# Mutating a nanobody against type III pantothenate kinase

The target is type III pantothenate kinase from Campylobacterales: MILCDIGNSTAKFYNNGISKVMSIKEFQKFEPKDTVYFINVNPNFKRKLKGTLFFDLAPYFEINTLYSKELGVDRIAASCAINDGIVIDAGSAITVDMVNKNIHMGGFILPGITKYVEAYKSISSVLDVGLNSQVNLDKIPLNTRDAITYGVVNSVVLLVENIAKNRKIYITGGDGQFLSQFFKNAVYDKNLVFRSMLNVIKSKGL

The starting nanobody, numbered sequentially rather than by an antibody scheme: DVQLQESGGGLVQAGGSLRLSCAASGSVDSFDMMGWWRQAPGKEREFVARILYNKYIELADSVKGRFTISIDSAENTLALQMNRLKPEDTAVYYCFAARGKTYWGQGTQVTVSS

Folding the sequences together gives this model.
Amino acid sequence: MILCDIGNSTAKFYNNGISKVMSIKEFQKFEPKDTVYFINVNPNFKRKLKGTLFFDLAPYFEINTLYSKELGVDRIAASCAINDGIVIDAGSAITVDMVNKNIHMGGFILPGITKYVEAYKSISSVLDVGLNSQVNLDKIPLNTRDAITYGVVNSVVLLVENIAKNRKIYITGGDGQFLSQFFKNAVYDKNLVFRSMLNVIKSKGL
Amino acid sequence: DVQLQESGGGLVQAGGSLRLSCAASGSVDSFDMMGWWRQAPGKEREFVARILYNKYIELADSVKGRFTISIDSAENTLALQMNRLKPEDTAVYYCFAARGKTYWGQGTQVTVSS
Repeated sequence: MILCDIGNSTAKFYNNGISKVMSIKEFQKFEPKDTVYFINVNPNFKRKLKGTLFFDLAPYFEINTLYSKELGVDRIAASCAINDGIVIDAGSAITVDMVNKNIHMGGFILPGITKYVEAYKSISSVLDVGLNSQVNLDKIPLNTRDAITYGVVNSVVLLVENIAKNRKIYITGGDGQFLSQFFKNAVYDKNLVFRSMLNVIKSKGL
Repeated sequence: DVQLQESGGGLVQAGGSLRLSCAASGSVDSFDMMGWWRQAPGKEREFVARILYNKYIELADSVKGRFTISIDSAENTLALQMNRLKPEDTAVYYCFAARGKTYWGQGTQVTVSS
């Protein structure tokens, strides 16, 4: 069973516990030999997939939500993977969603880590110093790299903790492992969205 | 809301054939996926055959070469032609369709005697 998560820059494939990443450019040329179940969050994706071996899984997610109909399929899939708690998808954007007893209570969106770094570069070459992956959040920074890192990480962590209280935090996405280290009550799962997709396929007989 | 109704089940001797039919209240051409699942006593429901977009056919390994799935647009039915039936093919056979939601038929019994 082949799964695909089509993002803004890459398509991530999952098959039997093994994931692979393909650029959107390479994906345009990819021709599967078996059914590929996919979700797509890329509004600029131009390849026609309907009527091919690609099967759009998005309509089959069932979510009980207080959010408007605008909720993206990536956030739906991530939220459907948990019964209760906070789910964070740290990808191109950082999405944060709250689930309470199988009800999606809403959430918020921050720029992804890469976009934060790019923003500092665009402000000044002095701020083009990268992040300190080992930043200490318990003290006020005394250098530029730590100052940038502290600001970015705490903007995410403190905002999430303000709504999480003592709820369990589930983190996925490319930057999720990095961010998970700053939460007291967090579990990192790189395959969270794929497990959600598998559950839908099995429960719906797809 | 879509309703699916199976017909054509029954008792057949091993080596025999049956043709299952599934009538749909909506157009069979409108579904993204149609297919057949089966459930033997004491077992979980298992995949038999499906058609994606009225074009791409997939069959379970256990039925390849023996079963054929087709859509008859004129009769508005999904069919399963089952040849060279074996006792292990004994099950309740369910028609399945997907179009934003999933729909199941009530099932039809197929019994293959040795």

All structures and binding outcomes here are computed predictions, with no affinity measurements behind them.

## Mutant 1: Positions 55, 58 and 100

If the binder's Lys55 goes to Arg, Glu58 to Ser and Gly100 to Asp, it is predicted to bind better. In CDR3, Asp100 keeps the backbone hydrogen bond to target Tyr60 and adds contact with Pro59 on the same helix. In CDR2, Arg55 loses the lysine's hydrogen bond to the backbone of target Gly51, and Ser58 stays at the fringe. The binder's framework also engages target Gly205 more, through a hydrogen bond from Trp37 and contact from Trp104.

No single mutation can take the credit, and all three go into the template, the design on which the next mutant is built.

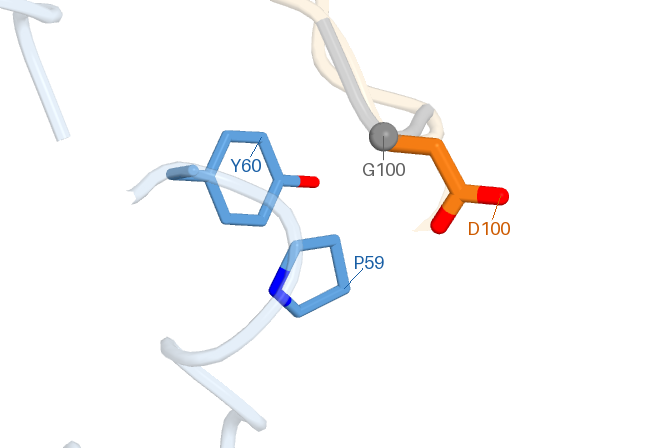
Gly100 to Asp beside target Pro59 and Tyr60, with the old side chain in gray, the new one in orange and target residues in blue. Throughout, dashed lines are the polar contacts of just the one model drawn; only those that persist from model to model count as bonds in the text.

## Mutant 2: Positions 52, 53 and 58

Changing Leu52 to Phe, Tyr53 to Phe and Ser58 to Tyr brings a large predicted loss in binding. The mutant has no reliable placement on the target. In the template, Leu52 rests against target Leu53 and Phe55, while Tyr53 lies along target Lys50 and Gly51. A rigid ring may not fit where the leucine sits, but the other two mutations could also be responsible. The template stays.

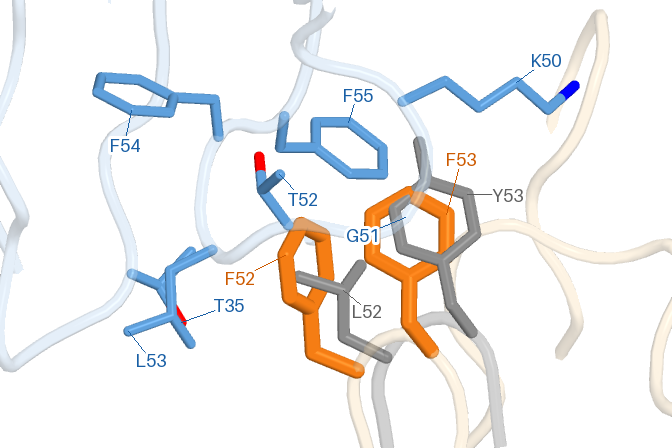
Leu52 to Phe and Tyr53 to Phe, with target Thr35 and the stretch from Lys50 to Phe55.

## Mutant 3: Position 56

With Tyr56 changed to Phe, the predicted affinity rises. Both rings lie against target Thr52 and Leu53, and the tyrosine's hydroxyl has no hydrogen bond to the target to lose. Next door, the binder's Arg55 gains a hydrogen bond to the backbone of target Gly51. A purely nonpolar ring plausibly suits this spot and lets CDR2 settle more snugly. Phe56 joins the template.

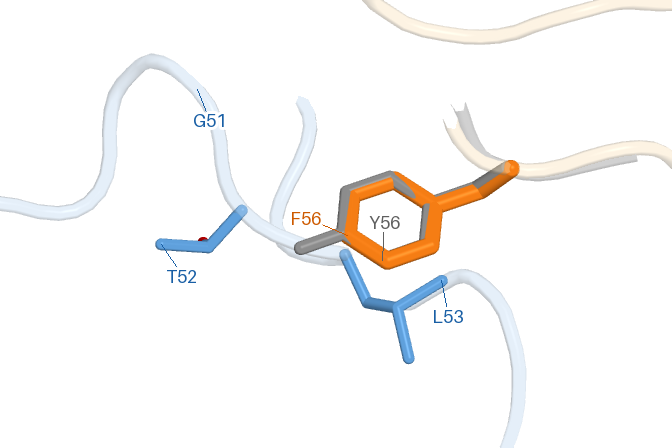
Tyr56 to Phe beside target Gly51, Thr52 and Leu53.

## Mutant 4: Positions 52 and 99

The mutant with Leu52 to Tyr and Arg99 to Trp is predicted to bind far less avidly than the template. No trustworthy complex emerges. Arg99 in CDR3 only grazes target Tyr60, whereas Leu52 has steady hydrophobic contact with target Leu53 and Phe55. A second loss with a ring at position 52 hints at limited room, although neither ring is tested alone. Both mutations are dropped.

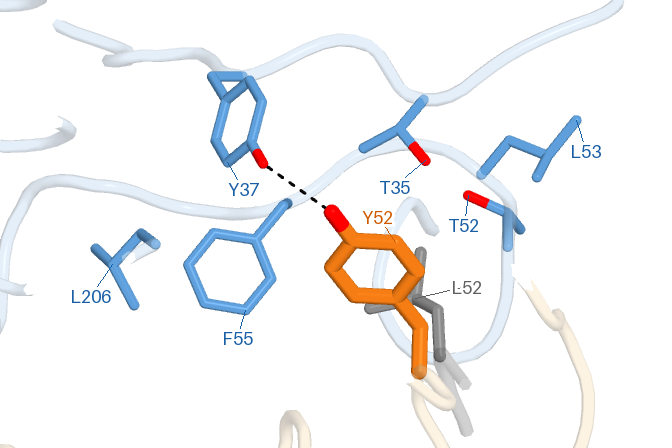
Leu52 to Tyr among target Thr35, Tyr37, Thr52, Leu53, Phe55 and Leu206.

## Mutant 5: Position 53

Tyr53 to Trp is predicted to make the nanobody a looser binder. The tyrosine lies against target Lys50, Gly51 and Thr52. Tryptophan keeps the first two contacts and forms a hydrogen bond to the backbone of Thr52, so the contacts alone do not explain the loss. An added hydrogen bond is no guarantee of a gain, and Tyr53 stays.

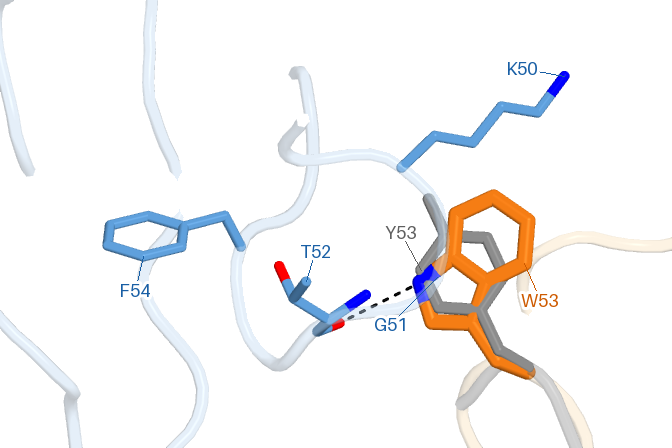
Tyr53 to Trp beside target Lys50, Gly51, Thr52 and Phe54.

## Mutant 6: Positions 29, 53 and 56

If Asp29 goes to Ser, Tyr53 to Pro and Phe56 back to Tyr, the binder is expected to bind much worse. Its position on the target becomes uncertain. Asp29 in CDR1 has no lasting target contact, and Tyr56 is compatible with binding in earlier models. That leaves proline as the main suspect, since it removes the ring lying along target Lys50 to Thr52 and constrains the CDR2 backbone. The template is unchanged.

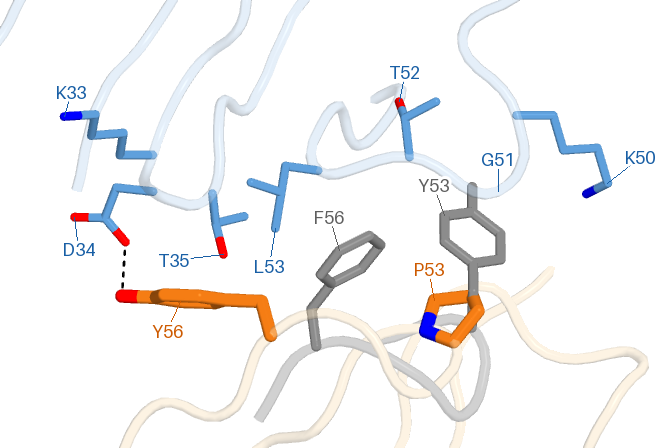
Phe56 to Tyr and Tyr53 to Pro, with target Lys33 to Thr35 and Lys50 to Leu53.

## Mutant 7: Position 102

The predicted outcome of Thr102 to Tyr is a large loss. In the template, this small CDR3 residue nestles among target Tyr60, Lys204 and Leu206, where a helix meets the end of the chain. With tyrosine, no dependable binding arrangement is found. This mutation comes alone, so the loss belongs to it, most likely because the ring is too big for the space. Thr102 is kept.

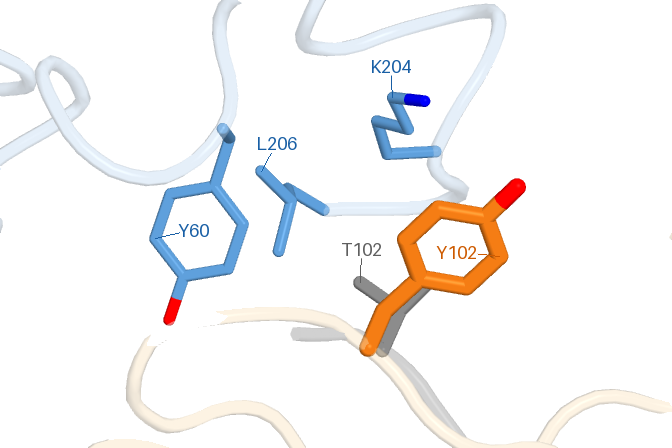
Thr102 to Tyr among target Tyr60, Lys204 and Leu206.

## Mutant 8: Positions 55, 56 and 96

With Arg55 to Lys, Phe56 to Leu and Phe96 to Trp introduced, the computed affinity falls sharply. There is no credible model of the complex to inspect. Lys55 reaches the backbone of target Gly51 in the starting design, so it seems the mildest change. Leu56 gives up the flat ring against target Thr52 and Leu53, and Trp96 adds bulk where the phenylalanine meets target Gly205 and Leu206. Either could hurt, and none of the three is kept.

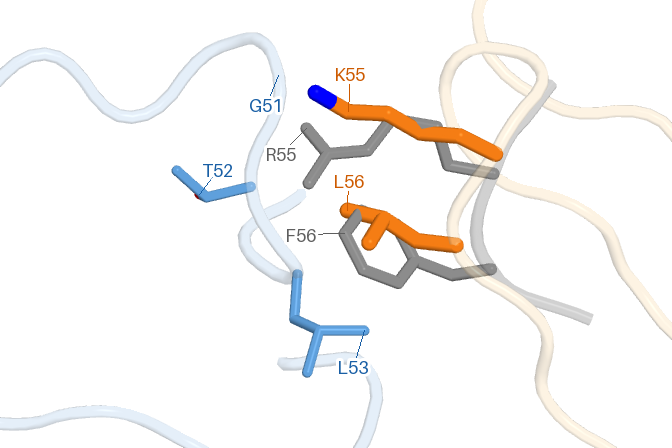
Phe56 to Leu and Arg55 to Lys beside target Gly51, Thr52 and Leu53.

## Mutant 9: Positions 53, 96 and 99

The mutant carrying Tyr53 to Ser, Phe96 to Met and Arg99 to Glu is predicted to bind less avidly than the template. Ser53 reaches only target Gly51, and Met96 just brushes target Gly205. The binder's Met33 also loses target Leu206, although Trp37 picks it up.

There are polar gains: Glu99 and the binder's Asp32 both form salt bridges with target Lys50, and Thr102 bonds to the backbone of target Lys204. These apparently fail to make up for the two lost rings, and the template stands.

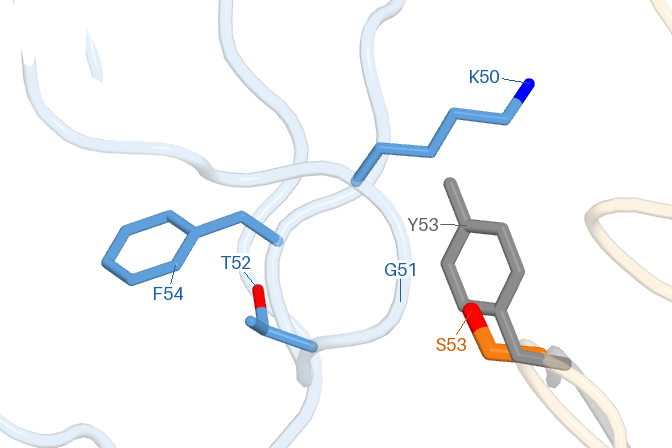
Tyr53 to Ser beside target Lys50, Gly51, Thr52 and Phe54.

## Mutant 10: Positions 58 and 100

Ser58 to Lys together with Asp100 back to Gly is expected to make a tighter binder. Lys58 has no stable target contact, where the serine skims target Thr35. Gly100 gives up target Pro59 but keeps the backbone hydrogen bond to Tyr60, which needs no side chain. Meanwhile, the binder's Arg50 gains a hydrogen bond to target Thr35.

Both mutated positions lose contact, so the benefit may be indirect, and it cannot be assigned to either one. This mutant becomes the template.

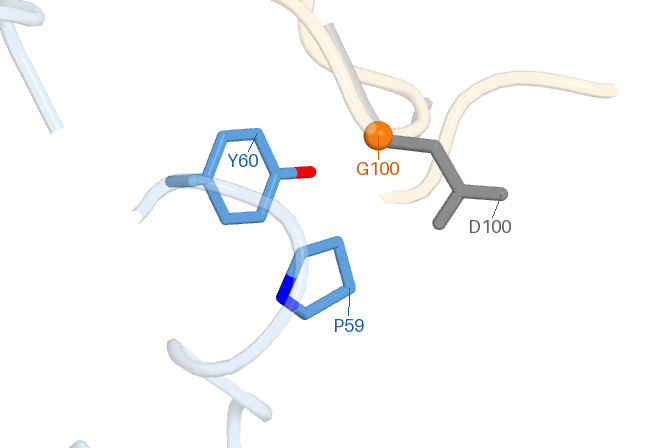
Asp100 to Gly beside target Pro59 and Tyr60.

## Mutant 11: Position 98

If Ala98 is changed to Ser, the binder is predicted to bind much worse. Serine still touches target Tyr60, but its CDR3 neighbors shift. Phe96 loses target Gly205 and Leu206, and Thr102 loses Tyr60 while gaining a hydrogen bond to the backbone of target Lys204. The added hydroxyl seems to unsettle a close, nonpolar fit, with effects well beyond its own position. Ala98 remains.

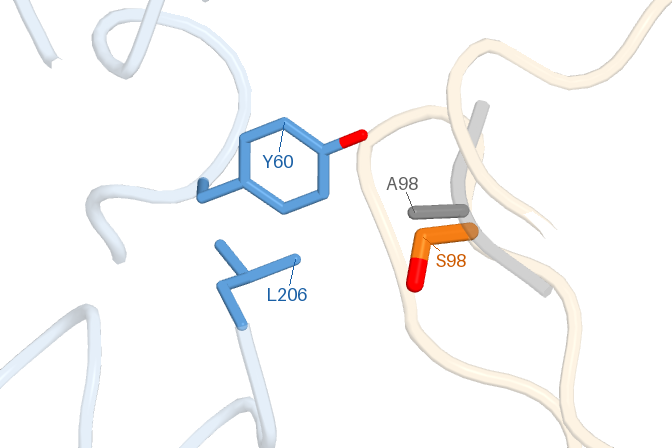
Ala98 to Ser with target Tyr60 and Leu206.

## Mutant 12: Positions 32, 53 and 96

Combining Asp32 to Leu, Tyr53 to Arg and Phe96 to Trp gives a large loss in predicted engagement. Locally, the contacts look good. Leu32 keeps touching target Phe55, Arg53 hydrogen bonds to the backbones of target Leu49, Thr52 and Phe54, and Trp96 adds a bond to the backbone of target Lys204.

However, position 53 no longer lies against target Lys50, the binder's Leu52 loses target Phe55, and Thr102 loses target Leu206. The new bonds may come at the expense of the hydrophobic fit. The template is retained.

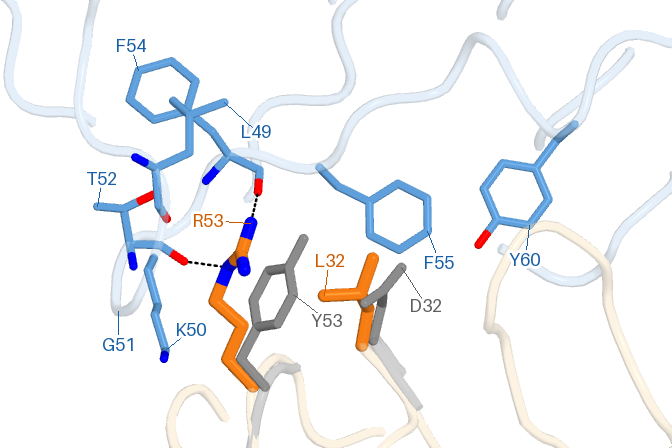
Tyr53 to Arg and Asp32 to Leu, with target Leu49 to Thr52, Phe54, Phe55 and Tyr60.

## Mutant 13: Position 32

With Asp32 changed to Arg, the modelled affinity drops steeply. The aspartate in CDR1 sits against target Phe55. Arginine leaves that contact and lies against target Lys50, bringing two positive charges together. Repulsion and the lost contact are a plausible explanation, and Asp32 stays.

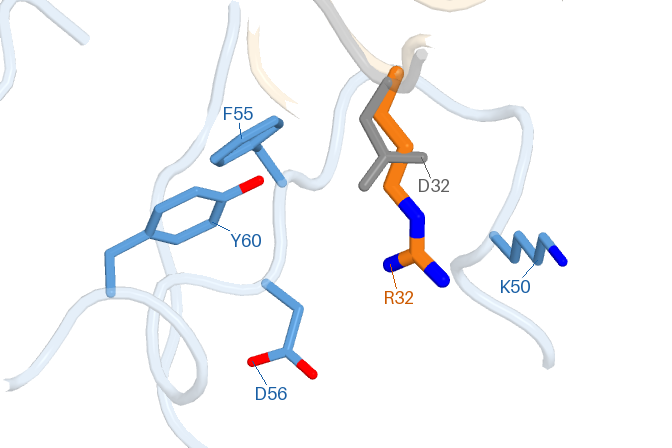
Asp32 to Arg with target Lys50, Phe55, Asp56 and Tyr60.

## Mutant 14: Positions 50, 53 and 102

The mutant with Arg50 to Gln, Tyr53 to Arg and Thr102 to Trp is expected to bind far less avidly than the template. It cannot be placed on the target with confidence. The mutations replace the arginine that bonds to target Thr35, remove the ring against target Lys50 and Gly51, and enlarge the residue among target Tyr60, Lys204 and Leu206. Given the result with Tyr102, tryptophan there could be enough to explain the loss. All three are discarded.

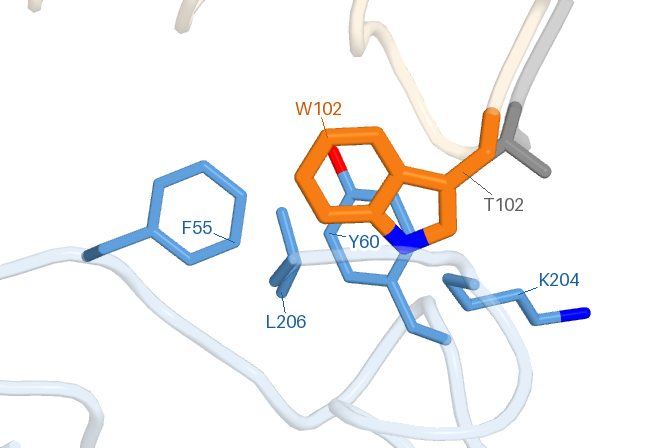
Thr102 to Trp among target Phe55, Tyr60, Lys204 and Leu206.

## Mutant 15: Positions 50 and 98

Arg50 to Asn with Ala98 to Tyr is predicted to make a much looser binder. Again, no convincing complex is found. Asparagine may be too short to reach target Thr35, and tyrosine puts a large ring against target Tyr60 at a position where even serine fares badly. The two effects cannot be separated, and the template stays.

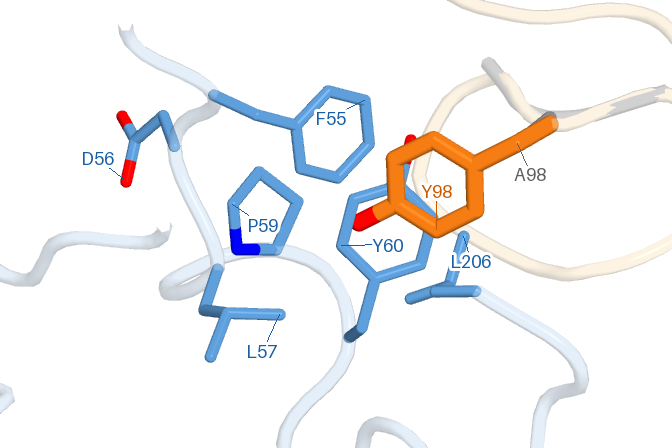
Ala98 to Tyr, laid onto the template's pose, with target Phe55, Asp56, Leu57, Pro59, Tyr60 and Leu206.

## The best design and what the target wants

The best design is mutant 10: DVQLQESGGGLVQAGGSLRLSCAASGSVDSFDMMGWWRQAPGKEREFVARILYNRFIKLADSVKGRFTISIDSAENTLALQMNRLKPEDTAVYYCFAARGKTYWGQGTQVTVSS

It differs from the start by Lys55 to Arg, Tyr56 to Phe and Glu58 to Lys, all in CDR2. It is predicted to bind far better than the starting nanobody, with a confidently modelled interface.

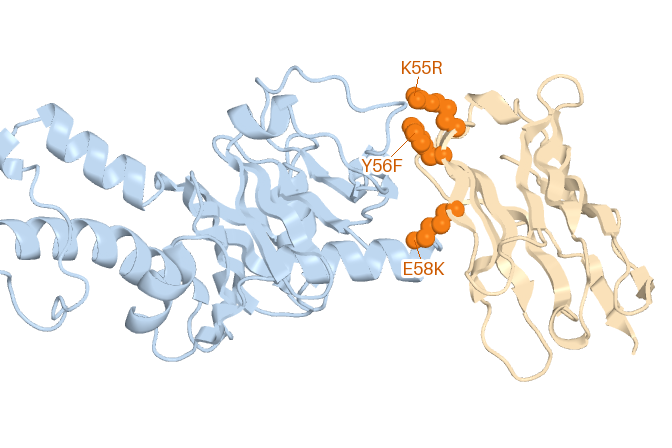
The final complex, with the target in pale blue, the binder in pale orange and the side chains that differ from the start as orange spheres.

Along the target's Lys50 to Phe55 stretch, the predictions favor a close, largely hydrophobic fit from CDR2: leucine at position 52, tyrosine at 53 and phenylalanine at 56. Arg50 and Arg55 add hydrogen bonds to target Thr35 and the Gly51 backbone, although neither is tested alone. From CDR1, Asp32 and Met33 cover target Phe55, and position 32 should avoid a positive charge near target Lys50.

Around target Tyr60, the predictions favor small CDR3 residues: nonpolar Ala98, compact Thr102 and a backbone hydrogen bond from Gly100. The target's Gly205 and Leu206 are covered by the binder's Phe96, helped by Met33, Trp37 and Trp104.

The models argue against large rings at position 102 and probably at 52 and 98, against a hydroxyl at 98, and against trading snug nonpolar contacts for extra hydrogen bonds or salt bridges.